User: The target is a Peptidase M20 dimerisation domain-containing protein from Penicillium.

Target sequence: MGYTHYFEVKNPKTSEWQTAWSQLVQDVPKIVEAAGIDISGPSLDEDIVTPLLADTKKGIGLNGVGSDGAHETLLIEPKNWEDLNFCKTERKEYDEVVTCVLLRAFMLAPENFSVSSDGYWDEWNEGKDLYQRLWPQDEIRCPLPDEGEEDEVDMVEE

Starting minibinder: ESIADRLRRAFRGINLHIEVVRDDPELHEVRVIVFYRGREVLDVEARGTPEEIIEQVKEAIKEYFKRHP

Co-folded model of the target and the binder:
């Protein structure tokens, strides 16, 4: 079974997205550091570690490391913003970094950044936890259009 | 803009490439071959409006990815 996240950017020329993009590029290195797992930049060879790509002109690029940690490179490139974009992670350890980056992009510009996933929202818990460690004051919103918030019973007080 | 050109723009994503092998504007129908990482993975016939065709190809890609690691 595959495990893929999908995303695309709407109206990328707006100031809302351009501002969010600049912030996202700055935030990616923070996410990678906070995760504390082996992360590479883009590479054609899973055994070769390259520098993390986080640059406003070139984009964002990252993968796991090694045959056990790597799968598809997450690439967010300006030339492909309006296309169908995706990242297959095979649920490997770096998946939490991928989901955190996608969640961050959505939170920064929810009207510009569309996300869907083979996973349900409760399968994003590691990415959500990572996000909350970095931005504890943000109230996380679910980015997945077919999954609203949990149908946690409104009638039941926590 | 032709359906073929729209399809080529819509599916330029990472590791993905499409070839439009038949475009029938009278029947509003296309046949596309989808390549992932340089390998043919799908052969899709879709019909309808350009938007409907794009969605059919997207859905086929998502179903393929769900079945394959």
């Amino acid at each position: 079974m595959g495990y893929t996240h999908y995303f695309e950017v709407k109206n990328p020329k707006t100031s809302e997205w351009q501002t969010a993009w600049s912030q996202l590029v700055q935030d990616v290195p923070k996410i990678v550091e906070a995760a504390g797992i082996d992360i590479s930049g883009p590479s054609l060879d899973e055994d070769i570690v390259t520098p993390l790509l986080a640059d406003t002109k070139k984009g964002i690029g990252l993968n796991g490391v090694g045959s056990d940690g790597a799968h598809e490179t997450l690439l967010i490139e300006p030339k492909n913003w309006e296309d169908l974009n995706f990242c297959k992670t095979e649920r490997k350890e770096y998946d939490e970094v991928v989901t955190c980056v996608l969640l961050r992009a959505f939170m920064l510009a929810p009207e510009n950044f569309s996300v869907s996933s083979d996973g349900y929202w409760d399968e994003w818990n590691e990415g959500k936890d990572l996000y909350q460690r970095l931005w504890p004051q943000d109230e996380i919103r679910c980015p997945l259009p077919d999954e609203g918030e949990e149908d946690e019973v409104d009638m039941v007080e926590e | 803009e032709s359906i073929a050109d729209r399809l080529r723009r819509a599916f330029r994503g990472i590791n993905l490439h499409i070839e439009v092998v038949r475009d029938d504007p009278e029947l509003h129908e296309v046949r596309v071959i989808v390549f992932y990482r340089g390998r043919e993975v799908l052969d899709v016939e879709a019909r309808g409006t350009p938007e409907e065709i794009i969605e059919q190809v997207k859905e086929a890609i998502k179903e393929y990815f769900k079945r394959h690691p």

Expert: Every binding outcome here is a prediction, drawn from computed structures of the binder with its target.

User: What does Tyr36→Val do to the binder?

Expert: It is predicted to bind far worse, so the starting design remains the template. Tyr36, on the binder's second strand, hydrogen-bonds to target Glu72 and rests against target Phe86 and Lys88. Valine has neither the reach nor the hydroxyl, which may explain why no reliable complex emerges.

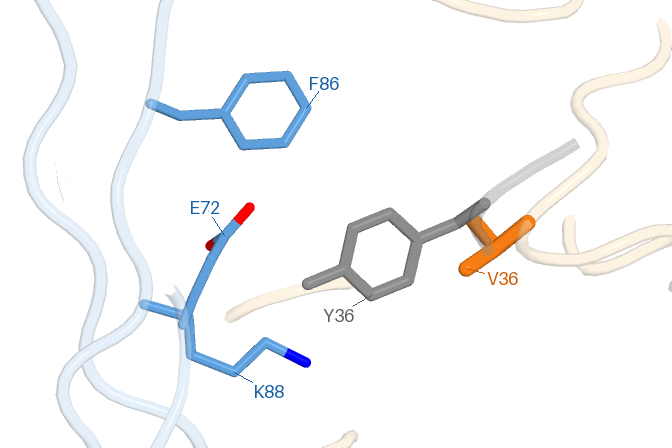
Tyr36→Val, with the old side chain gray, the new one orange, and target Glu72, Phe86 and Lys88 blue. In every panel, a dashed line is a polar contact in that particular model; the text goes by what most predictions agree on, which may be fewer bonds.

User: And Phe65→Met?

Expert: This is a better predicted binder and becomes the template. On the second helix, methionine keeps phenylalanine's contacts with target Thr4, Tyr6 and Phe86 and its backbone hydrogen bond to Lys88, though not the packing against that lysine. Binder Lys62 gains a backbone hydrogen bond to target Tyr6, so the flexible side chain may let the helix settle more comfortably.

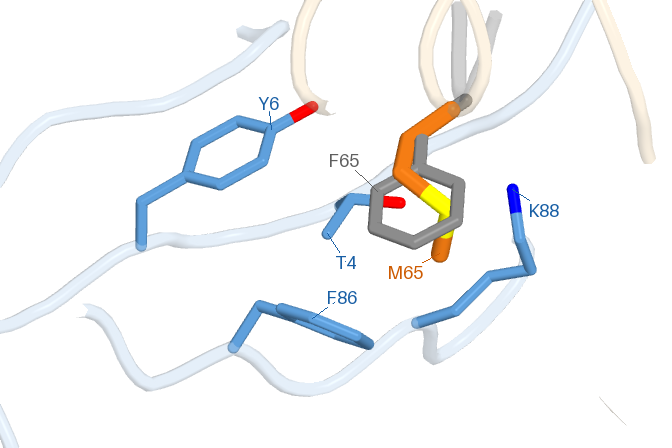
Phe65→Met beside target Thr4, Tyr6, Phe86 and Lys88.

User: How does Ile14→Tyr fare?

Expert: It underperforms in silico, and Ile14 stays. This loop position trades contact with target Glu72 for target Leu75, an exchange that does not clearly explain the decline.

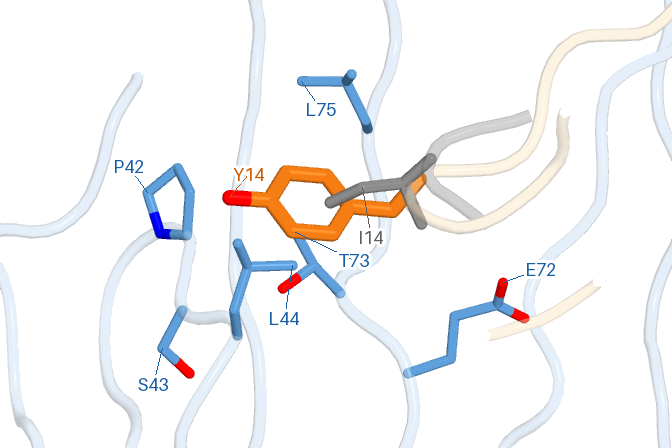
Ile14→Tyr near target Leu44, Glu72, Thr73 and Leu75.

User: What about Lys58→His?

Expert: It is far inferior by the score and is dropped. Lys58, on the second helix, forms a salt bridge with target Glu8 and lies against target Leu84. The variant cannot be placed with confidence, plausibly because histidine is too short and too seldom charged to keep that bridge.

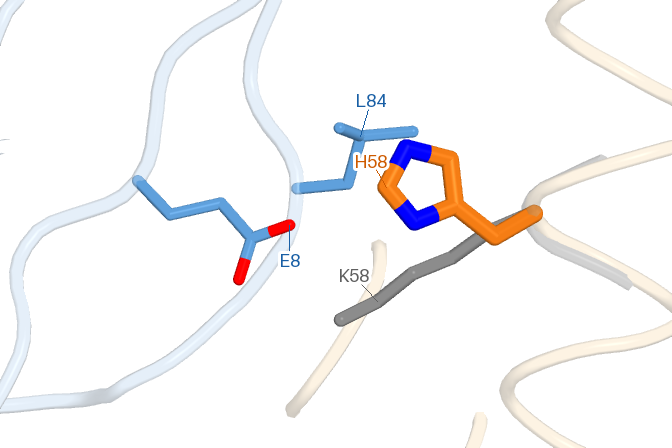
Lys58→His overlaid on the template's pose, with target Glu8 and Leu84.

User: What happens with Leu16→Phe?

Expert: Predicted binding is much worse, so the template keeps leucine. Both side chains reach target Phe86 from the first strand, leaving the loss unexplained by contacts. The rigid ring may simply fit poorly.

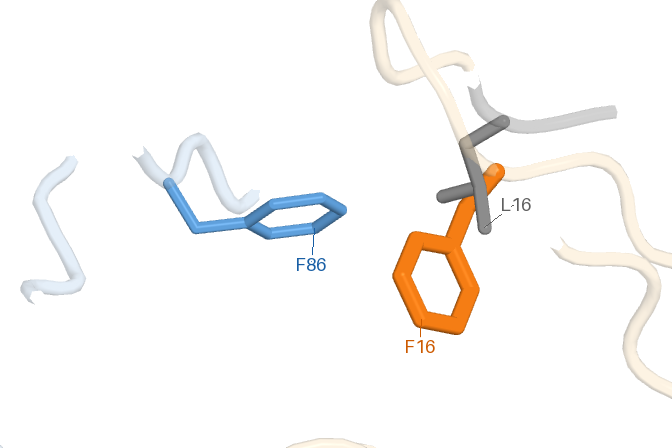
Leu16→Phe next to target Phe86.

User: And a round with Arg12→Gly + Asn15→Tyr?

Expert: The pair outperforms the template in silico, and both loop mutations carry forward. Arg12 only grazes target Lys79, Trp81, Asp83 and Leu84, and glycine just brushes Asp83. Tyr15 gives up asparagine's hydrogen bond to target Glu72 without finding a steady partner. Elsewhere, binder Ile14 and Ile61 gain contact with target Phe86 and Leu84 respectively, while binder Leu16 loses Phe86 and Tyr36 loses Lys88. This repacking may account for the gain, but neither mutation can be credited alone.

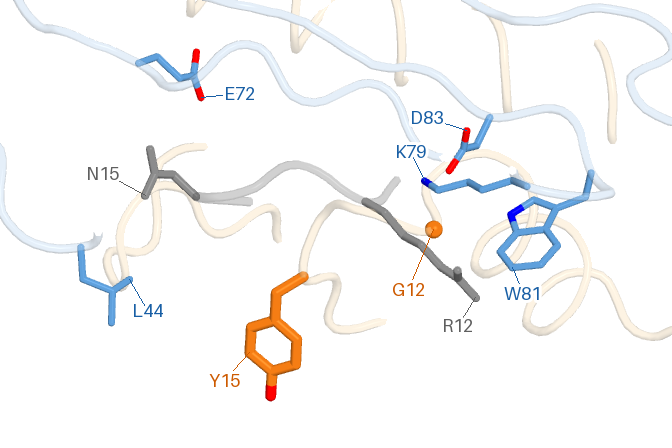
Arg12→Gly + Asn15→Tyr with target Leu44, Glu72, Lys79, Trp81 and Asp83.

User: How about Tyr36→Phe + Lys66→Leu?

Expert: This is a far poorer predicted binder, with no dependable pose, and the template stands. Phenylalanine lacks the hydroxyl that bonds to target Glu72. Lys66, on the second helix, touches target Met1 and Asp118 and pairs backbone to backbone with Gly2, and leucine removes its charge near the aspartate. Either mutation could be responsible.

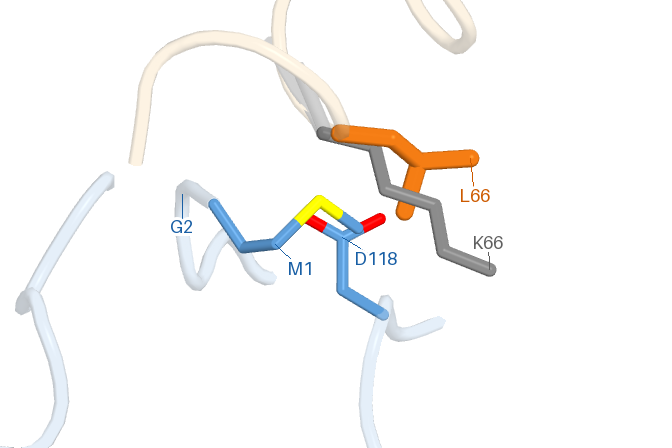
Lys66→Leu overlaid on the template's pose, with target Met1, Gly2 and Asp118.

User: What does Lys62→Ala + Lys66→Arg give?

Expert: It underperforms badly in silico, its placement is uncertain, and both lysines stay. Alanine cannot match the way Lys62 lies along target Tyr6 and hydrogen-bonds to target Ser116. Arginine preserves the charge at 66, which makes the truncation the likelier cause, though the two are not separated.

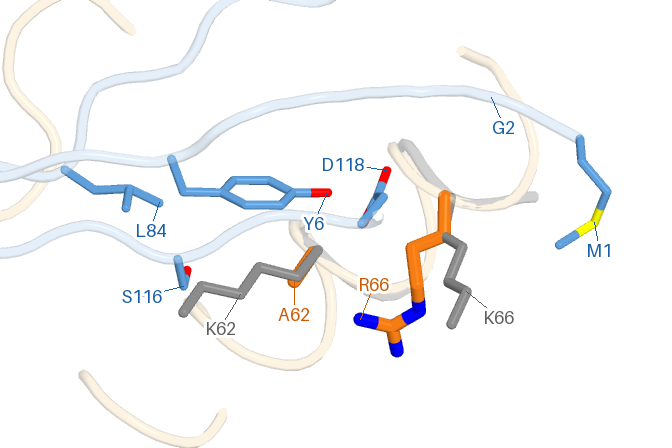
Lys62→Ala + Lys66→Arg overlaid on the template's pose, with target Met1, Tyr6, Ser116 and Asp118.

User: And Phe11→Leu + Lys62→Phe?

Expert: The pair is predicted to bind far worse and is discarded. In the loop, Phe11 sits against target Leu84, which leucine hardly reaches. Phe62 meets target Tyr6 and Leu84 but loses the hydrogen bonds to Tyr6 and Ser116. The binder shifts: its Leu16 replaces Ile14 against target Phe86, while its Ala10 backbone bond and Ile61 contact with target Leu84 disappear. Both mutations may contribute.

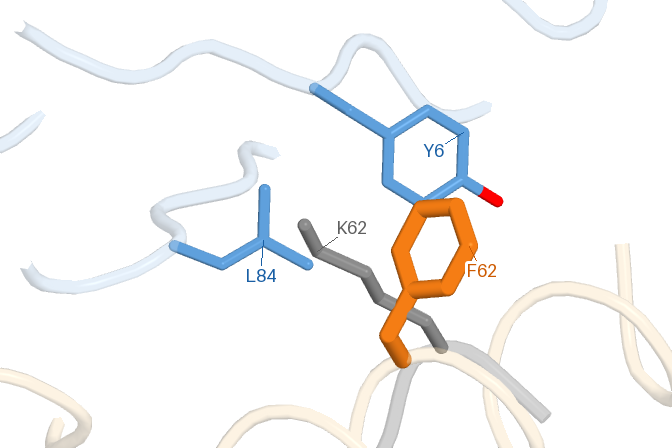
Lys62→Phe with target Tyr6 and Leu84, the old binder overlaid on the new pose.

User: What comes of His28→Asn?

Expert: It is superior by the score and becomes the template. Neither residue at this second-strand position steadily touches the target, so the effect is presumably indirect. Binder Tyr15 now meets target Glu72 and hydrogen-bonds to the Thr73 backbone, while binder Ile14 moves from target Phe86 to Leu75.

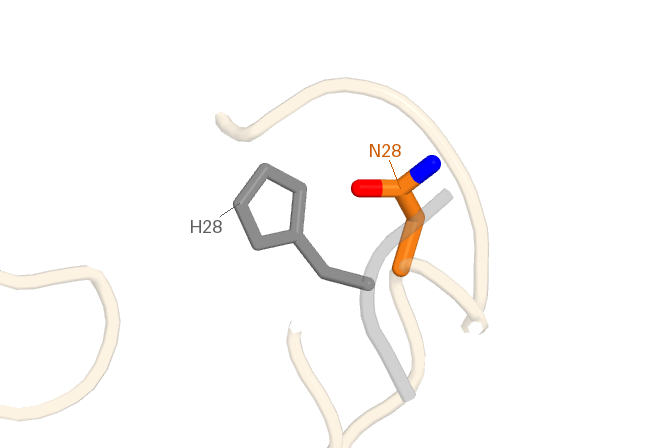
His28→Asn, with no target residue close enough to draw.

User: How does Tyr15→Arg do?

Expert: It makes a much poorer predicted binder, so Tyr15 stays. Arginine keeps the bond to the target's Thr73 backbone and adds a salt bridge with Glu72, but loses tyrosine's contacts with target Leu44 and Phe86. Covering those nonpolar residues seems to matter more than pairing charges.

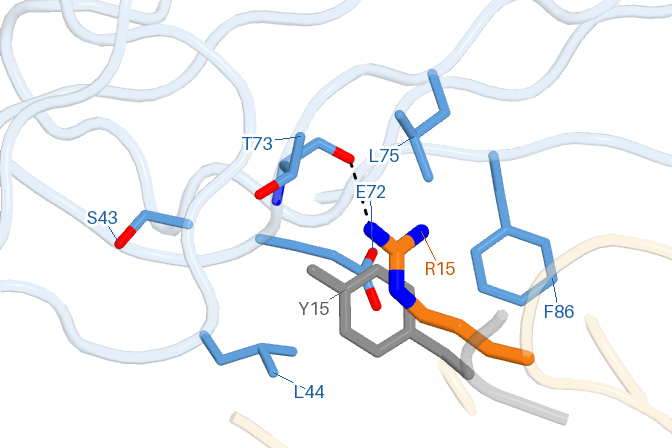
Tyr15→Arg among target Leu44, Glu72, Thr73 and Phe86.

User: What about Phe11→Tyr?

Expert: By the score it is far inferior, and the template is unchanged. Phe11 leans on target Leu84, whereas the variant finds no convincing pose. The added hydroxyl may be hard to accommodate in this nonpolar spot.

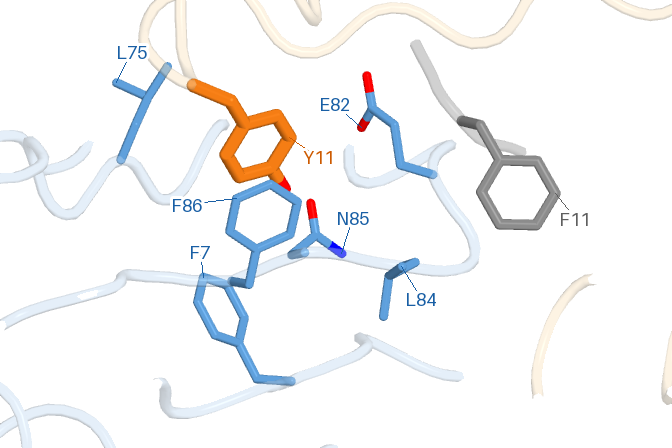
Phe11→Tyr overlaid on the template's pose, with target Phe7, Leu75, Leu84 and Phe86.

User: And Arg9→Pro + Leu16→Asn?

Expert: Together they are predicted to bind much worse, and neither is kept. Arg9, on the first helix, lies against target Trp81, while proline only skims target Asp83. Asn16 still meets target Phe86, but binder Phe11 loses target Leu84. Proline may distort the helix, and polar asparagine may suit the aromatic ring less than leucine does.

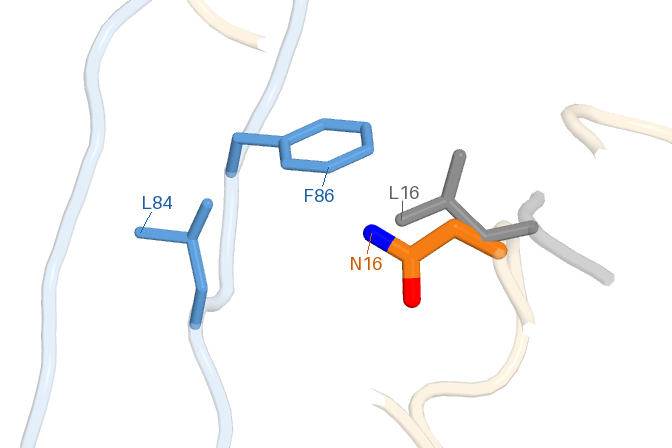
Leu16→Asn near target Leu84 and Phe86.

User: What does Tyr36→Trp do?

Expert: It falls far below the template in silico, so tyrosine remains. Tryptophan keeps contact with target Phe86 and Lys88 but loses the Glu72 hydrogen bond. Binder Tyr15 also lets go of target Glu72 and Thr73, and binder Ile14 slides from target Leu75 to Phe86. Every replacement so far at 36 lacks the hydroxyl, suggesting that it matters.

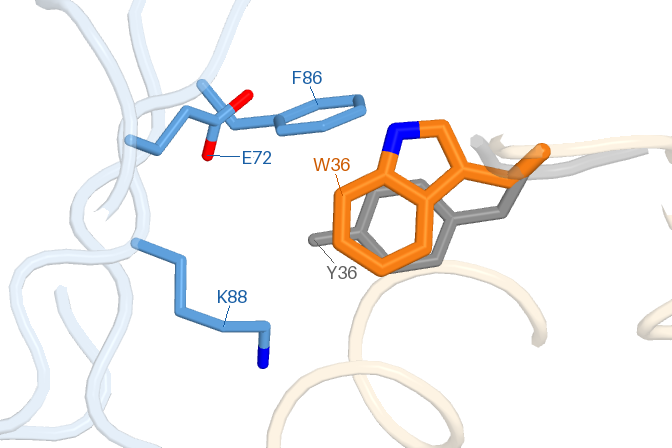
Tyr36→Trp with target Glu72, Phe86 and Lys88.

User: How about Lys62→Gln + Arg67→Leu?

Expert: The result is a far poorer predicted binder and is set aside. Gln62 keeps both interactions with target Tyr6 but loses the Ser116 hydrogen bond and Leu84 contact. Further along the helix, Leu67 nestles against target Met1, which arginine only grazes. The losses at 62 are a plausible cause, though not an isolated one.

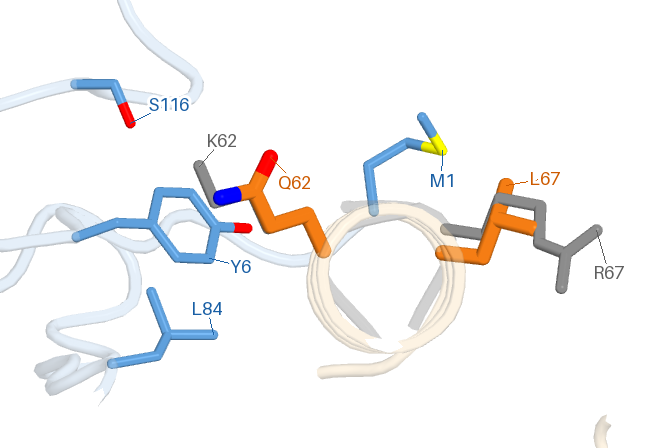
Lys62→Gln + Arg67→Leu with target Met1, Tyr6, Leu84 and Ser116.

User: And Gly12→Tyr?

Expert: It underperforms by a wide margin in silico, and glycine stays. Gly12 only brushes target Glu82, and the variant has no trustworthy pose. The loop may lack room for a ring or benefit from glycine's flexibility.

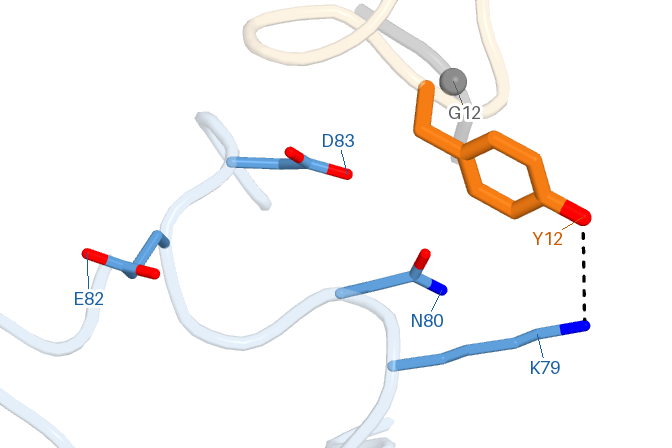
Gly12→Tyr overlaid on the template's pose, with target Lys79, Asn80, Glu82 and Asp83.

User: What happens with Ala10→Arg?

Expert: It is predicted to bind far worse and is not adopted. Ala10, on the first helix, tucks against target Asp83 and bonds backbone to backbone with Asp83 and Leu84. Of these, arginine keeps only the Leu84 bond. It gains a salt bridge with target Glu8 but approaches target Lys10, where repulsion may offset the gain. Binder Ile14 also loses target Leu75, and binder Tyr15 loses target Glu72 and Thr73.

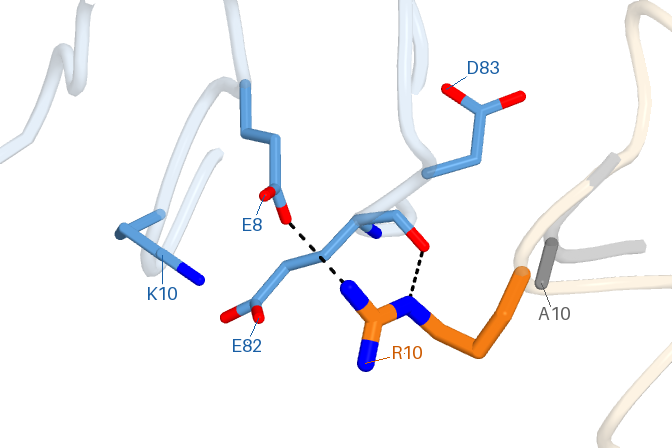
Ala10→Arg with target Glu8, Lys10, Glu82 and Asp83.

User: Which design is best overall, and what does this target want?

Expert: The best carries Arg12→Gly + Asn15→Tyr + His28→Asn + Phe65→Met. It is predicted to bind far better than the start, with a confidently modeled interface.

Final sequence: ESIADRLRRAFGGIYLHIEVVRDDPELNEVRVIVFYRGREVLDVEARGTPEEIIEQVKEAIKEYMKRHP

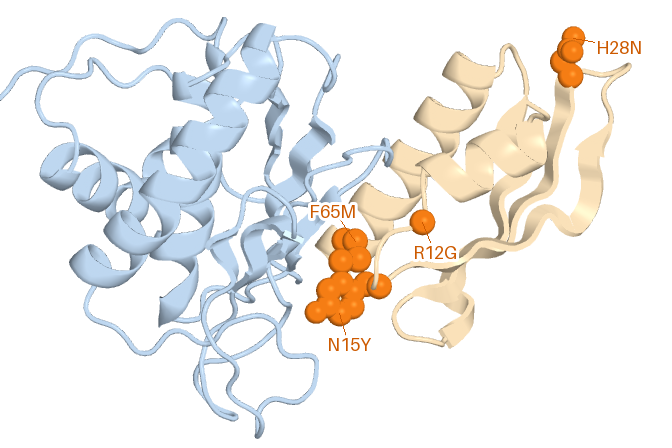
The final complex, with the target pale blue, the binder pale orange and side chains that differ from the start as orange spheres.

The predictions favor closely fitted nonpolar side chains over target Leu75, Leu84 and Phe86, supplied by binder Phe11, Ile14, Leu16, Ile61 and Met65. Beside target Glu72, they favor tyrosines at binder positions 15 and 36, combining ring packing with hydrogen bonds. On the second helix, they favor Lys58 for target Glu8 and probably Lys62 for target Tyr6 and Ser116, although 62 and 66 change only in paired mutations. Small residues suit binder positions 10 and 12.

They disfavor new rings at 12, 14 or 16, a hydroxyl at 11, replacing Tyr36, and arginines at 10 or 15 that gain a salt bridge at the expense of existing packing.